# What does the BARD1 BRCT domain ask of a nanobody?

## The target and its site

What is the target? It is the BRCT domain of BRCA1-associated RING domain protein 1 (BARD1) from Arabidopsis thaliana, a plant relative of a protein known for its role in DNA repair.

Target sequence: EQTPAFTKELVLCGSALSKSDKKLMESLAVRFNATISRYWNPSVTHVIASTDEKGACTRTLKVLMGILNGKWIINAAWMKASLKASQPVDEEPFEI

What binds it? The binder is a nanobody, a single antibody domain that reaches its target mainly through three loops, CDR1 to CDR3. Residues are numbered sequentially along each chain shown.

Starting nanobody: EVQLVESGGGLVQTGDSLRLSCAASGSKFSIYLMAWFRQAPGKQRELVARVMSDGDKDYADFAKVRFTISRDTAKQTVYLQMSSLRPEDTAVYYCAVVAGLRAYWGQGTQVTVSS

Backbone model:
Amino acid sequence: EQTPAFTKELVLCGSALSKSDKKLMESLAVRFNATISRYWNPSVTHVIASTDEKGACTRTLKVLMGILNGKWIINAAWMKASLKASQPVDEEPFEI
Amino acid sequence: EVQLVESGGGLVQTGDSLRLSCAASGSKFSIYLMAWFRQAPGKQRELVARVMSDGDKDYADFAKVRFTISRDTAKQTVYLQMSSLRPEDTAVYYCAVVAGLRAYWGQGTQVTVSS
Repeated sequence: EQTPAFTKELVLCGSALSKSDKKLMESLAVRFNATISRYWNPSVTHVIASTDEKGACTRTLKVLMGILNGKWIINAAWMKASLKASQPVDEEPFEI
Repeated sequence: EVQLVESGGGLVQTGDSLRLSCAASGSKFSIYLMAWFRQAPGKQRELVARVMSDGDKDYADFAKVRFTISRDTAKQTVYLQMSSLRPEDTAVYYCAVVAGLRAYWGQGTQVTVSS
């Protein structure tokens, strides 16, 4: 399906996500017509990572390249919140 | 807080070699990744090469044969050895590092390759 030229494109890259978070990402992609990339590339807009109890995430290549290229590095909770709101929510509250 | 000092740029002729250096200081965190980017006039900034703290390296296609990235962890310094330089390599070369969860950038060093 074609998207309008003015529609924000979401390219999601999961970093060390659990099986349940991977399923959540797939659901988000279908619902919001987002692209999932298994590997880092410059088109990635959001790197989605799981955090531990203290809010830390694993510093994978995906996370490091995302940081270097100024992309969103966000907690997986962003996905659940976006699905609940039926739209992608602001990223800033979930930035790691 | 992290400060990056690039050096080694200049005006050279086609076929020459140059070695760029970038020394990092002031980091309270381990430096996980060091990289070189370049930006030619009117073009987007592009990755040239990066090296991870474990020594893993990767290069842009244009750089794979002619350029070599290396780092000296004790000195917190990254190098870019450039060989067989061509006029299309003319650009400002930027050093970048990732420490903590932030990227830090140098001011850039000009490399100009004449015919």

Where does it sit? The site is mostly a greasy helical surface on the target: Leu61, Val63, Leu64, Met65, Ile67, Leu68 and Asn69. Arg59 and Ile96 lie in loops beside it. In the starting design, the binder's Tyr32 and Leu33 (CDR1), Met52 (CDR2), Val98, Leu101 and Ala103 (CDR3), and Phe37 and Trp105 (framework) cover this surface.

How are the answers known? Structures and outcomes alike are computed, not measured. Each variant is compared with the reference, the best design so far.

## CDR3 over the leucine-rich helix

Does predicted binding go down with phenylalanine in place of Met52, tryptophan in place of Val98 and valine in place of Leu101?

Result: Yes, it goes down by a large margin in the prediction, and the reference stays. Met52 lies on the target's Leu61 and Leu64, Val98 on Leu64, Ile67 and Leu68, and Leu101 on Ile67 and Ile96. The model finds no reliable placement for the variant. The larger aromatic rings may crowd the helix, but the three substitutions cannot be separated.

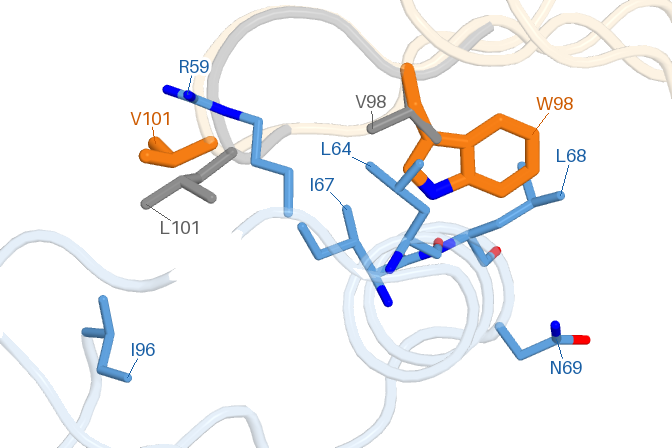
Tryptophan in place of Val98 and valine in place of Leu101, laid onto the earlier pose near target Leu64, Ile67, Leu68 and Ile96; old side chains are gray, new ones orange and target residues blue. The close-ups each come from a single predicted structure, whose polar contacts are dashed; the discussion ignores those that don't recur across predictions.

What do phenylalanine in place of Arg50, isoleucine in place of Leu101 and glutamine in place of Arg102 do to the interaction?

Result: They are predicted to loosen it greatly, so none is kept. Arg50 (CDR2) only grazes the target's Leu61 and Met65, and Arg102 only grazes Ile67, while Leu101 makes fuller contact with Ile67 and Ile96. No dependable pose remains to show what replaces these contacts, and the cause stays open.

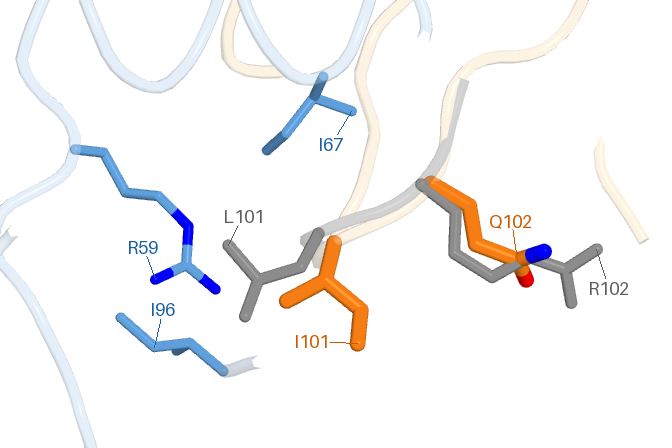
Isoleucine in place of Leu101 and glutamine in place of Arg102, near target Arg59, Ile67 and Ile96.

Can tyrosine in place of Ala96 be regarded as beneficial for engagement?

Result: No, it is predicted to be strongly detrimental, and alanine stays. Ala96 (CDR3) has only a light contact with the target's Leu68, and the variant yields no trustworthy pose. This substitution stands alone, so the effect belongs to it. Tyrosine is far bulkier than alanine and probably does not fit.

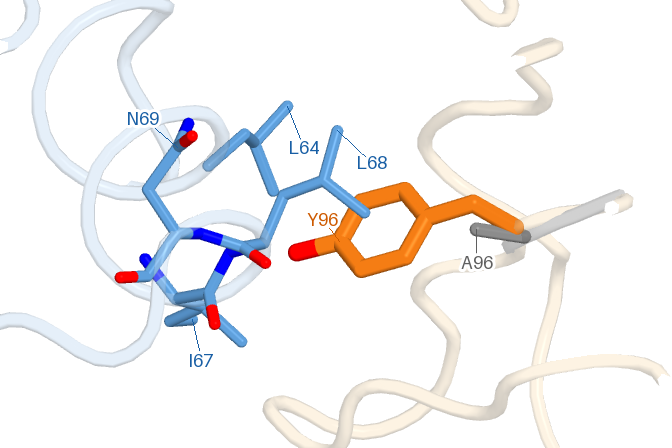
Tyrosine in place of Ala96, laid onto the earlier pose near target Leu64, Ile67, Leu68 and Asn69.

Does predicted binding go down with tyrosine in place of Val98, tyrosine in place of Leu101 and leucine in place of Ala103?

Result: Yes, the predicted drop is large, and the reference is unchanged. All three CDR3 residues rest on the target's Ile67; Val98 and Ala103 also meet Leu68. The modelled interface is lost. Every new side chain is larger than the old one, so crowding is a plausible shared cause, though no single substitution can be blamed.

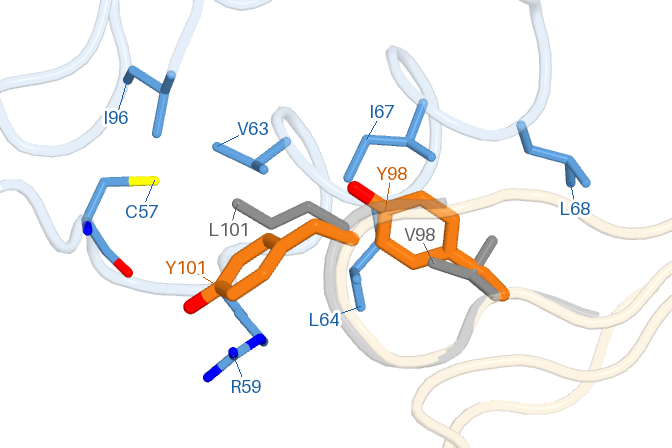
Tyrosine in place of Val98 and of Leu101, laid onto the earlier pose near target Arg59, Leu64, Ile67, Leu68 and Ile96.

## CDR1 beside Arg59

What does aspartate in place of Tyr32 do to the interaction?

Result: It is predicted to tighten it, and Asp32 enters the reference. Tyr32 rests against the target's Arg59 and Leu64. Asp32 keeps the Leu64 contact and forms a salt bridge with Arg59. Opposite charges attract, which likely explains the gain, since this is the only substitution.

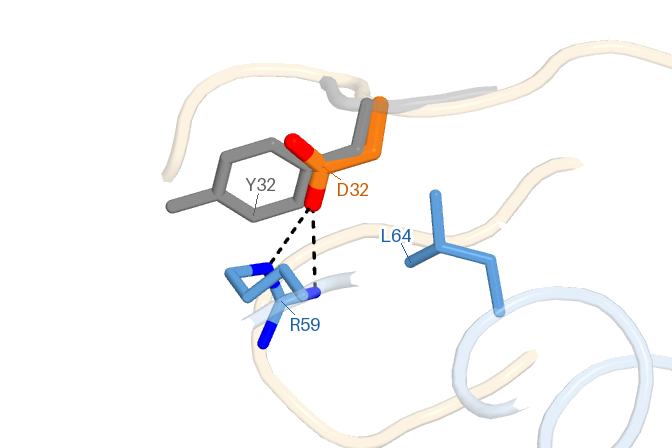
Aspartate in place of Tyr32, near target Arg59 and Leu64.

## The helix under positions 103, 98 and 33

Can serine in place of Arg50, asparagine in place of Ala99 and proline in place of Ala103 be regarded as beneficial?

Result: No, together they are predicted to be detrimental, and the reference stays. Pro103 keeps the contacts with the target's Ile67 and Leu68, Ser50 grazes only Met65, and Asn99 loses a faint touch on Arg59. Elsewhere, Met52 lets go of Leu64, while Leu33, Leu47 and Val98 gain contacts. This mixed picture does not explain the decline.

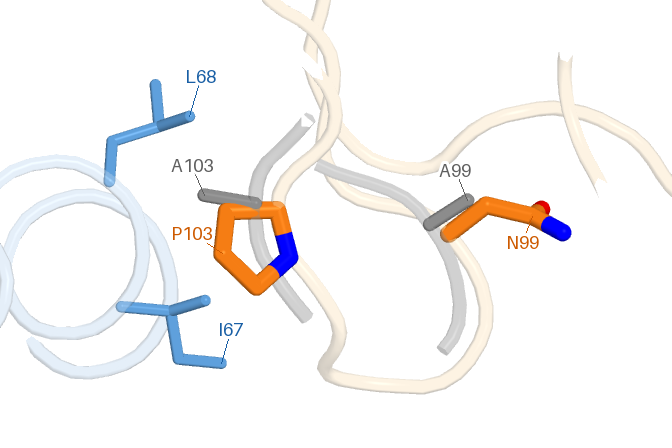
Proline in place of Ala103 and asparagine in place of Ala99, near target Ile67 and Leu68.

Does predicted binding go down with serine in place of Ala103?

Result: No, it stays about level, and the reference keeps alanine. Both residues lie against the target's Ile67 and Leu68. Serine is nearly as small as alanine, which probably lets it occupy the same space, and its hydroxyl brings no evident advantage on this greasy patch.

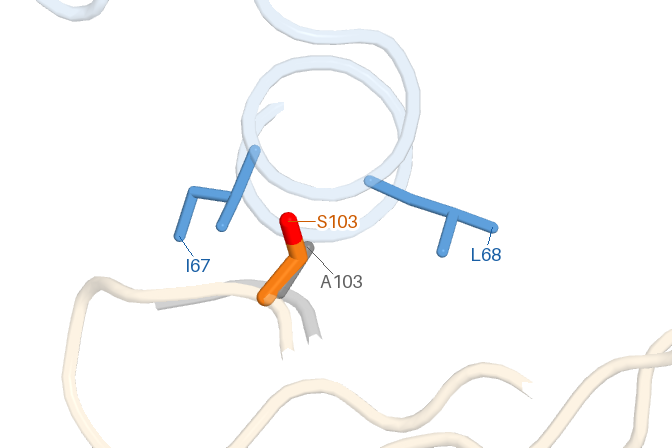
Serine in place of Ala103, near target Ile67 and Leu68.

What do glycine in place of Ser30, glycine in place of Asp58 and alanine in place of Val98 do to the interaction?

Result: They are predicted to tighten it, and all three join the reference. Ser30 and Asp58 have no steady contact with the target before or after. Val98 touches Ile67 and Leu68; the smaller Ala98 touches Leu64 and Leu68. Leu47 (framework) also gains Met65, and Leu101 gains Arg59. The smaller residue at 98 may allow a closer fit, but the trio shares the credit.

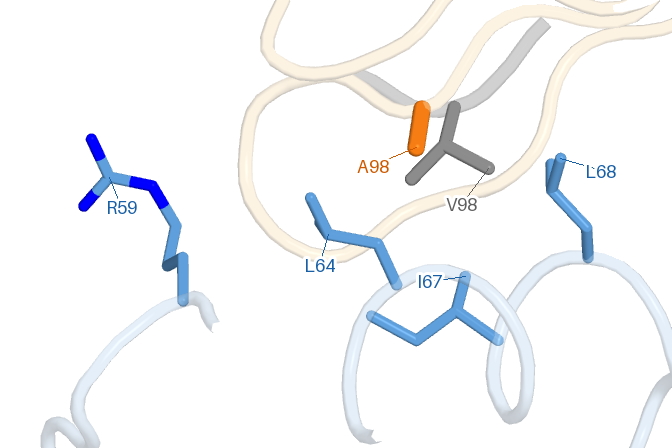
Alanine in place of Val98, near target Arg59, Leu64, Ile67 and Leu68.

Can threonine in place of Lys28, isoleucine in place of Leu33 and arginine in place of Gly100 be regarded as beneficial?

Result: Yes, the set is predicted to be beneficial, and all three are carried forward. Ile33 keeps the contacts Leu33 had with the target's Leu64 and Leu68, as expected for two greasy side chains of equal size. Positions 28 and 100 show no steady contact in either design. The contacts therefore do not reveal where the gain comes from.

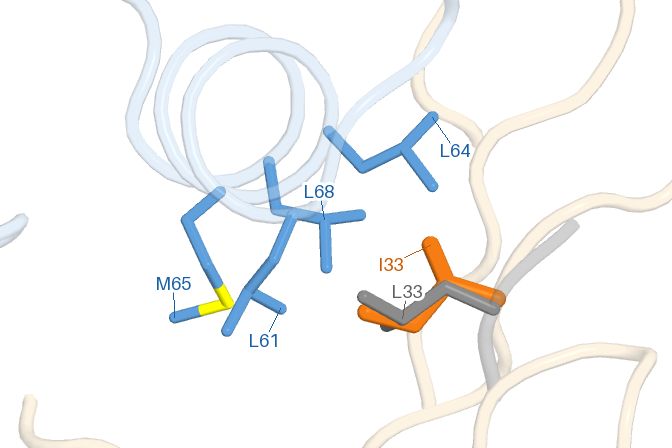
Isoleucine in place of Leu33, near target Leu61, Leu64, Met65 and Leu68.

## The CDR2 flank and the CDR3 tip

Does predicted binding go down with threonine in place of Ile33, tryptophan in place of Arg50 and isoleucine in place of Ala96?

Result: Yes, it is predicted to fall far, and none is adopted. In the reference, Ile33 covers the target's Leu64 and Leu68, Arg50 rests on Leu61, and Ala96 brushes Leu68. The variant has no pose worth trusting. Threonine is more polar than isoleucine and may suit the leucines less, but the other two changes could matter equally.

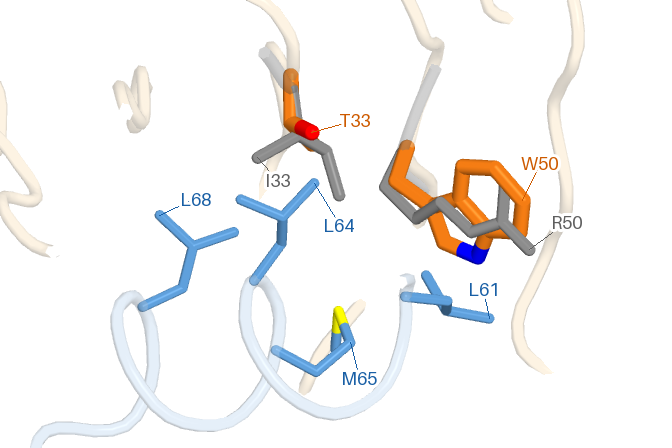
Threonine in place of Ile33 and tryptophan in place of Arg50, laid onto the earlier pose near target Leu61, Leu64, Met65 and Leu68.

What does isoleucine in place of Leu101 do to the interaction?

Result: It is predicted to loosen it, and leucine remains. Leu101 sits firmly on the target's Arg59 and Ile67; Ile101 only skims them and Ile96. Ala98 gains Ile67, and the backbone of Arg100 gains a hydrogen bond to Arg59, yet the prediction still worsens. The two side chains are equally greasy and equal in size, so their different branching is the likely issue.

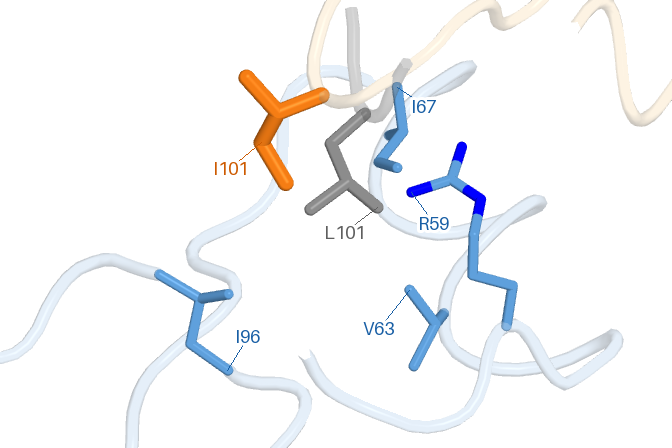
Isoleucine in place of Leu101, near target Arg59, Val63, Ile67 and Ile96.

Can glycine in place of Ala96, methionine in place of Ala98 and glutamine in place of Leu101 be regarded as beneficial?

Result: No, they are predicted to be severely detrimental together, and the reference holds. Ala98 lies on the target's Leu68, and Leu101 on Arg59 and Ile67. No credible interface is modelled for the variant. Polar glutamine is a poor match for Ile67, which may contribute, but the effects cannot be divided.

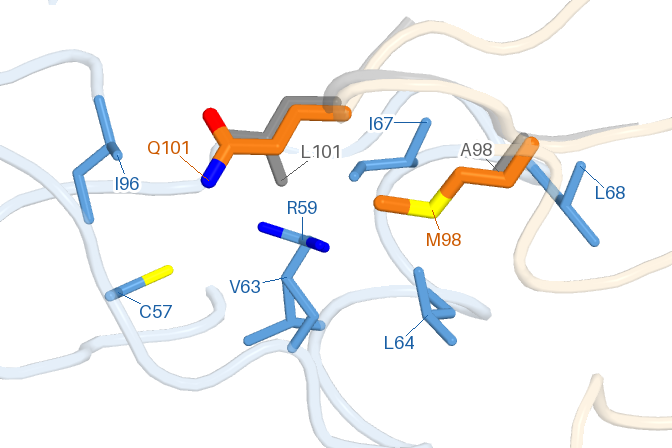
Methionine in place of Ala98 and glutamine in place of Leu101, laid onto the earlier pose near target Arg59, Leu64, Ile67 and Leu68.

Does predicted binding go down with methionine in place of Ala103?

Result: Yes, a large drop is predicted, and alanine stays. Ala103 nestles on the target's Ile67 and Leu68, whereas the variant has no settled pose. Methionine is greasy too, so its greater size is the likelier problem, and here it is the only substitution.

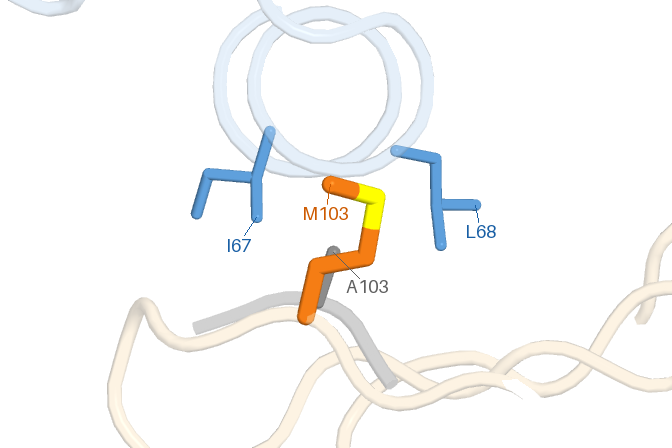
Methionine in place of Ala103, near target Ile67 and Leu68.

## The charged edge and the tight centre

What do arginine in place of Asp32, phenylalanine in place of Ala96 and serine in place of Leu101 do to the interaction?

Result: They are predicted to loosen it drastically, and the reference is retained. Asp32 has its salt bridge with the target's Arg59, and Leu101 touches Arg59 and Ile67. The model no longer places the binder reliably. Arginine would set like charge against Arg59, a plausible contributor, although the other two changes are not ruled out.

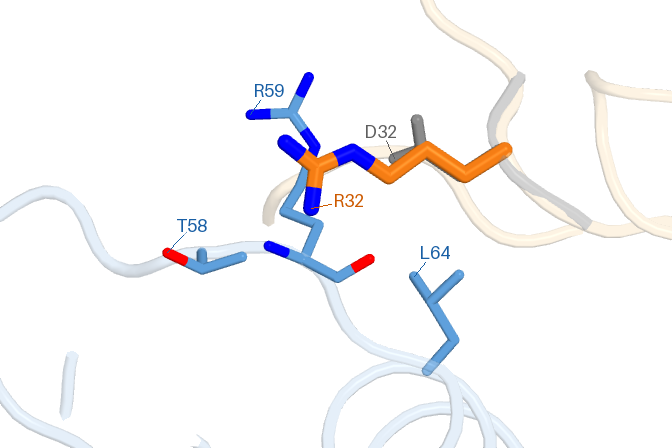
Arginine in place of Asp32, laid onto the earlier pose near target Thr58, Arg59 and Leu64.

Can isoleucine in place of Met52, phenylalanine in place of Ala98 and phenylalanine in place of Ala103 be regarded as beneficial?

Result: No, a heavy loss is predicted, and none is kept. Met52 covers the target's Leu61 and Leu64, while the two alanines sit on Leu68, with Ala103 also on Ile67. The variant's binding mode is unresolved. Two bulky rings in place of two small alanines may overfill the centre, though isoleucine at 52 could also play a part.

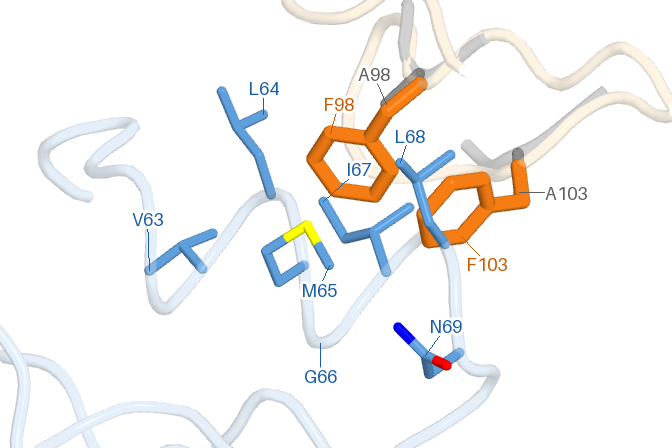
Phenylalanine in place of Ala98 and of Ala103, laid onto the earlier pose near target Leu64, Ile67 and Leu68.

Does predicted binding go down with glycine in place of Ala103?

Result: Yes, it goes down, and alanine keeps its place. Ala103 touches the target's Ile67 and Leu68; Gly103 merely grazes Ile67. Leu101 picks up Cys57 and Trp105 picks up Leu68, without making up the predicted loss. Glycine has no side chain to offer, which probably leaves the spot underfilled.

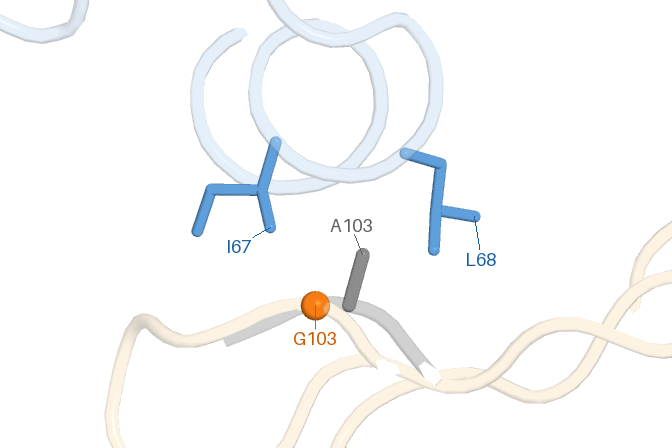
Glycine in place of Ala103, near target Ile67 and Leu68.

What does proline in place of Ala98 do to the interaction?

Result: It is predicted to loosen it greatly, and alanine stays. Ala98 rests on the target's Leu68, and no firm pose survives the change. Proline is only modestly larger than alanine but much more rigid, so a restricted loop shape may be responsible.

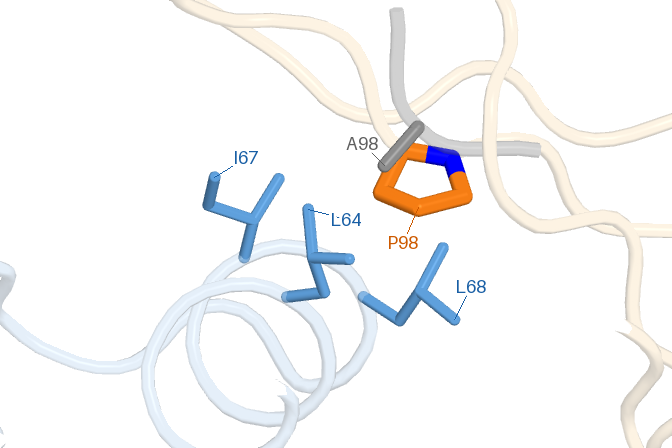
Proline in place of Ala98, laid onto the earlier pose near target Leu64, Ile67 and Leu68.

Can histidine in place of Ile33, tryptophan in place of Leu101 and threonine in place of Ala103 be regarded as beneficial?

Result: No, they are predicted to be highly detrimental as a set, and the reference stands. Ile33 covers the target's Leu64 and Leu68, Leu101 meets Arg59 and Ile67, and Ala103 meets Ile67 and Leu68. The model offers no convincing replacement for these contacts. More polar histidine and oversized tryptophan are both possible causes.

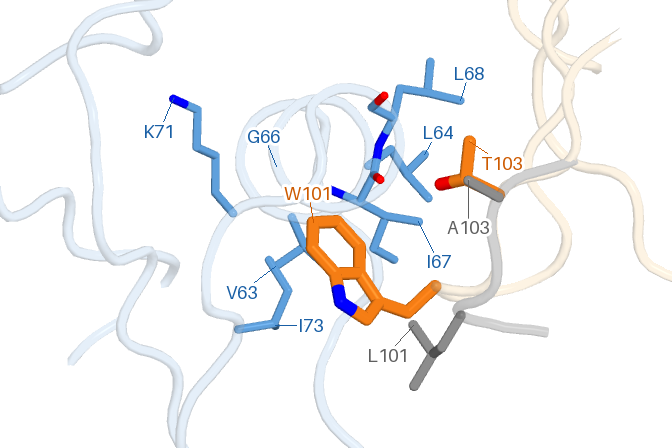
Tryptophan in place of Leu101 and threonine in place of Ala103, laid onto the earlier pose near target Val63, Leu64, Ile67 and Leu68.

Does predicted binding go down with aspartate in place of Arg50?

Result: Yes, it is predicted to drop sharply, and arginine remains. Arg50 lies along the target's Leu61, but the variant has no dependable pose. Aspartate is shorter and carries the opposite charge, so it probably cannot cover the greasy Leu61 as arginine does.

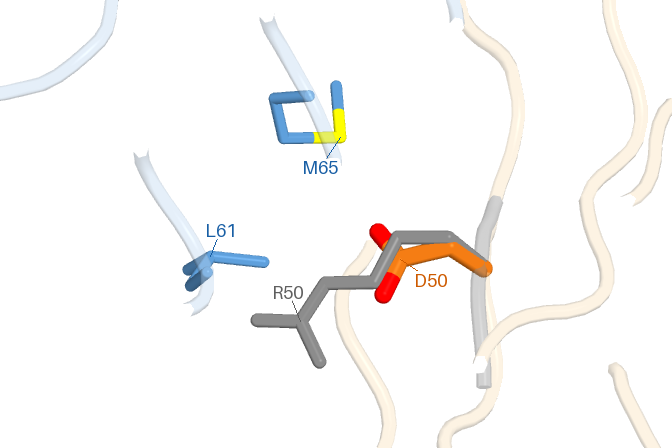
Aspartate in place of Arg50, laid onto the earlier pose near target Leu61 and Met65.

## What this target wants from a binder

Which design is best overall? It is the reference carrying Thr28, Gly30, Asp32, Ile33, Gly58, Ala98 and Arg100, predicted to be far better than the start.

Final nanobody: EVQLVESGGGLVQTGDSLRLSCAASGSTFGIDIMAWFRQAPGKQRELVARVMSDGDKGYADFAKVRFTISRDTAKQTVYLQMSSLRPEDTAVYYCAVAARLRAYWGQGTQVTVSS

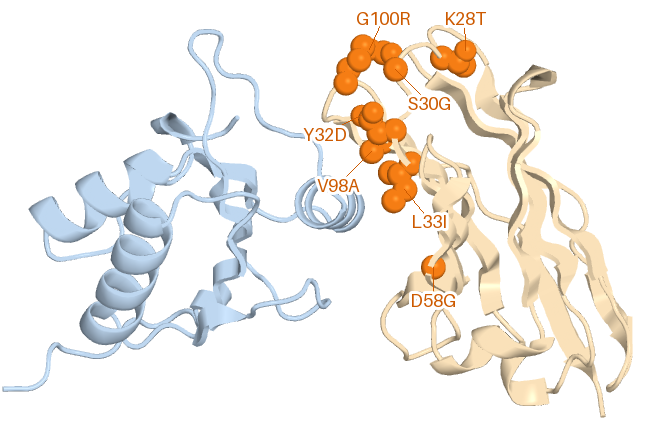
The whole final complex, with the target pale blue, the binder pale orange and the side chains that differ from the start shown as orange spheres.

Which positions carry the interface, and what does each need? The predictions favor a negative charge at 32, facing the target's Arg59; aspartate alone brings a gain there. At 103 they favor a very small side chain: alanine and serine are level, glycine is worse and methionine far worse. At 98, alanine arrives within a successful set, while proline alone fails badly and larger residues appear only in failing sets.

Leucine is the safest choice at 101, where even isoleucine alone is worse. A greasy residue suits 33, with leucine and isoleucine both workable. Arg50 and Met52 are best left in place over Leu61, though the evidence at 52 comes only from combined changes.

What should be avoided? The predictions disfavor tyrosine at 96, aspartate at 50 and extra bulk at 103. Positions 28, 30, 58 and 100 changed within improving sets, but without steady side-chain contacts, so their own value remains unknown.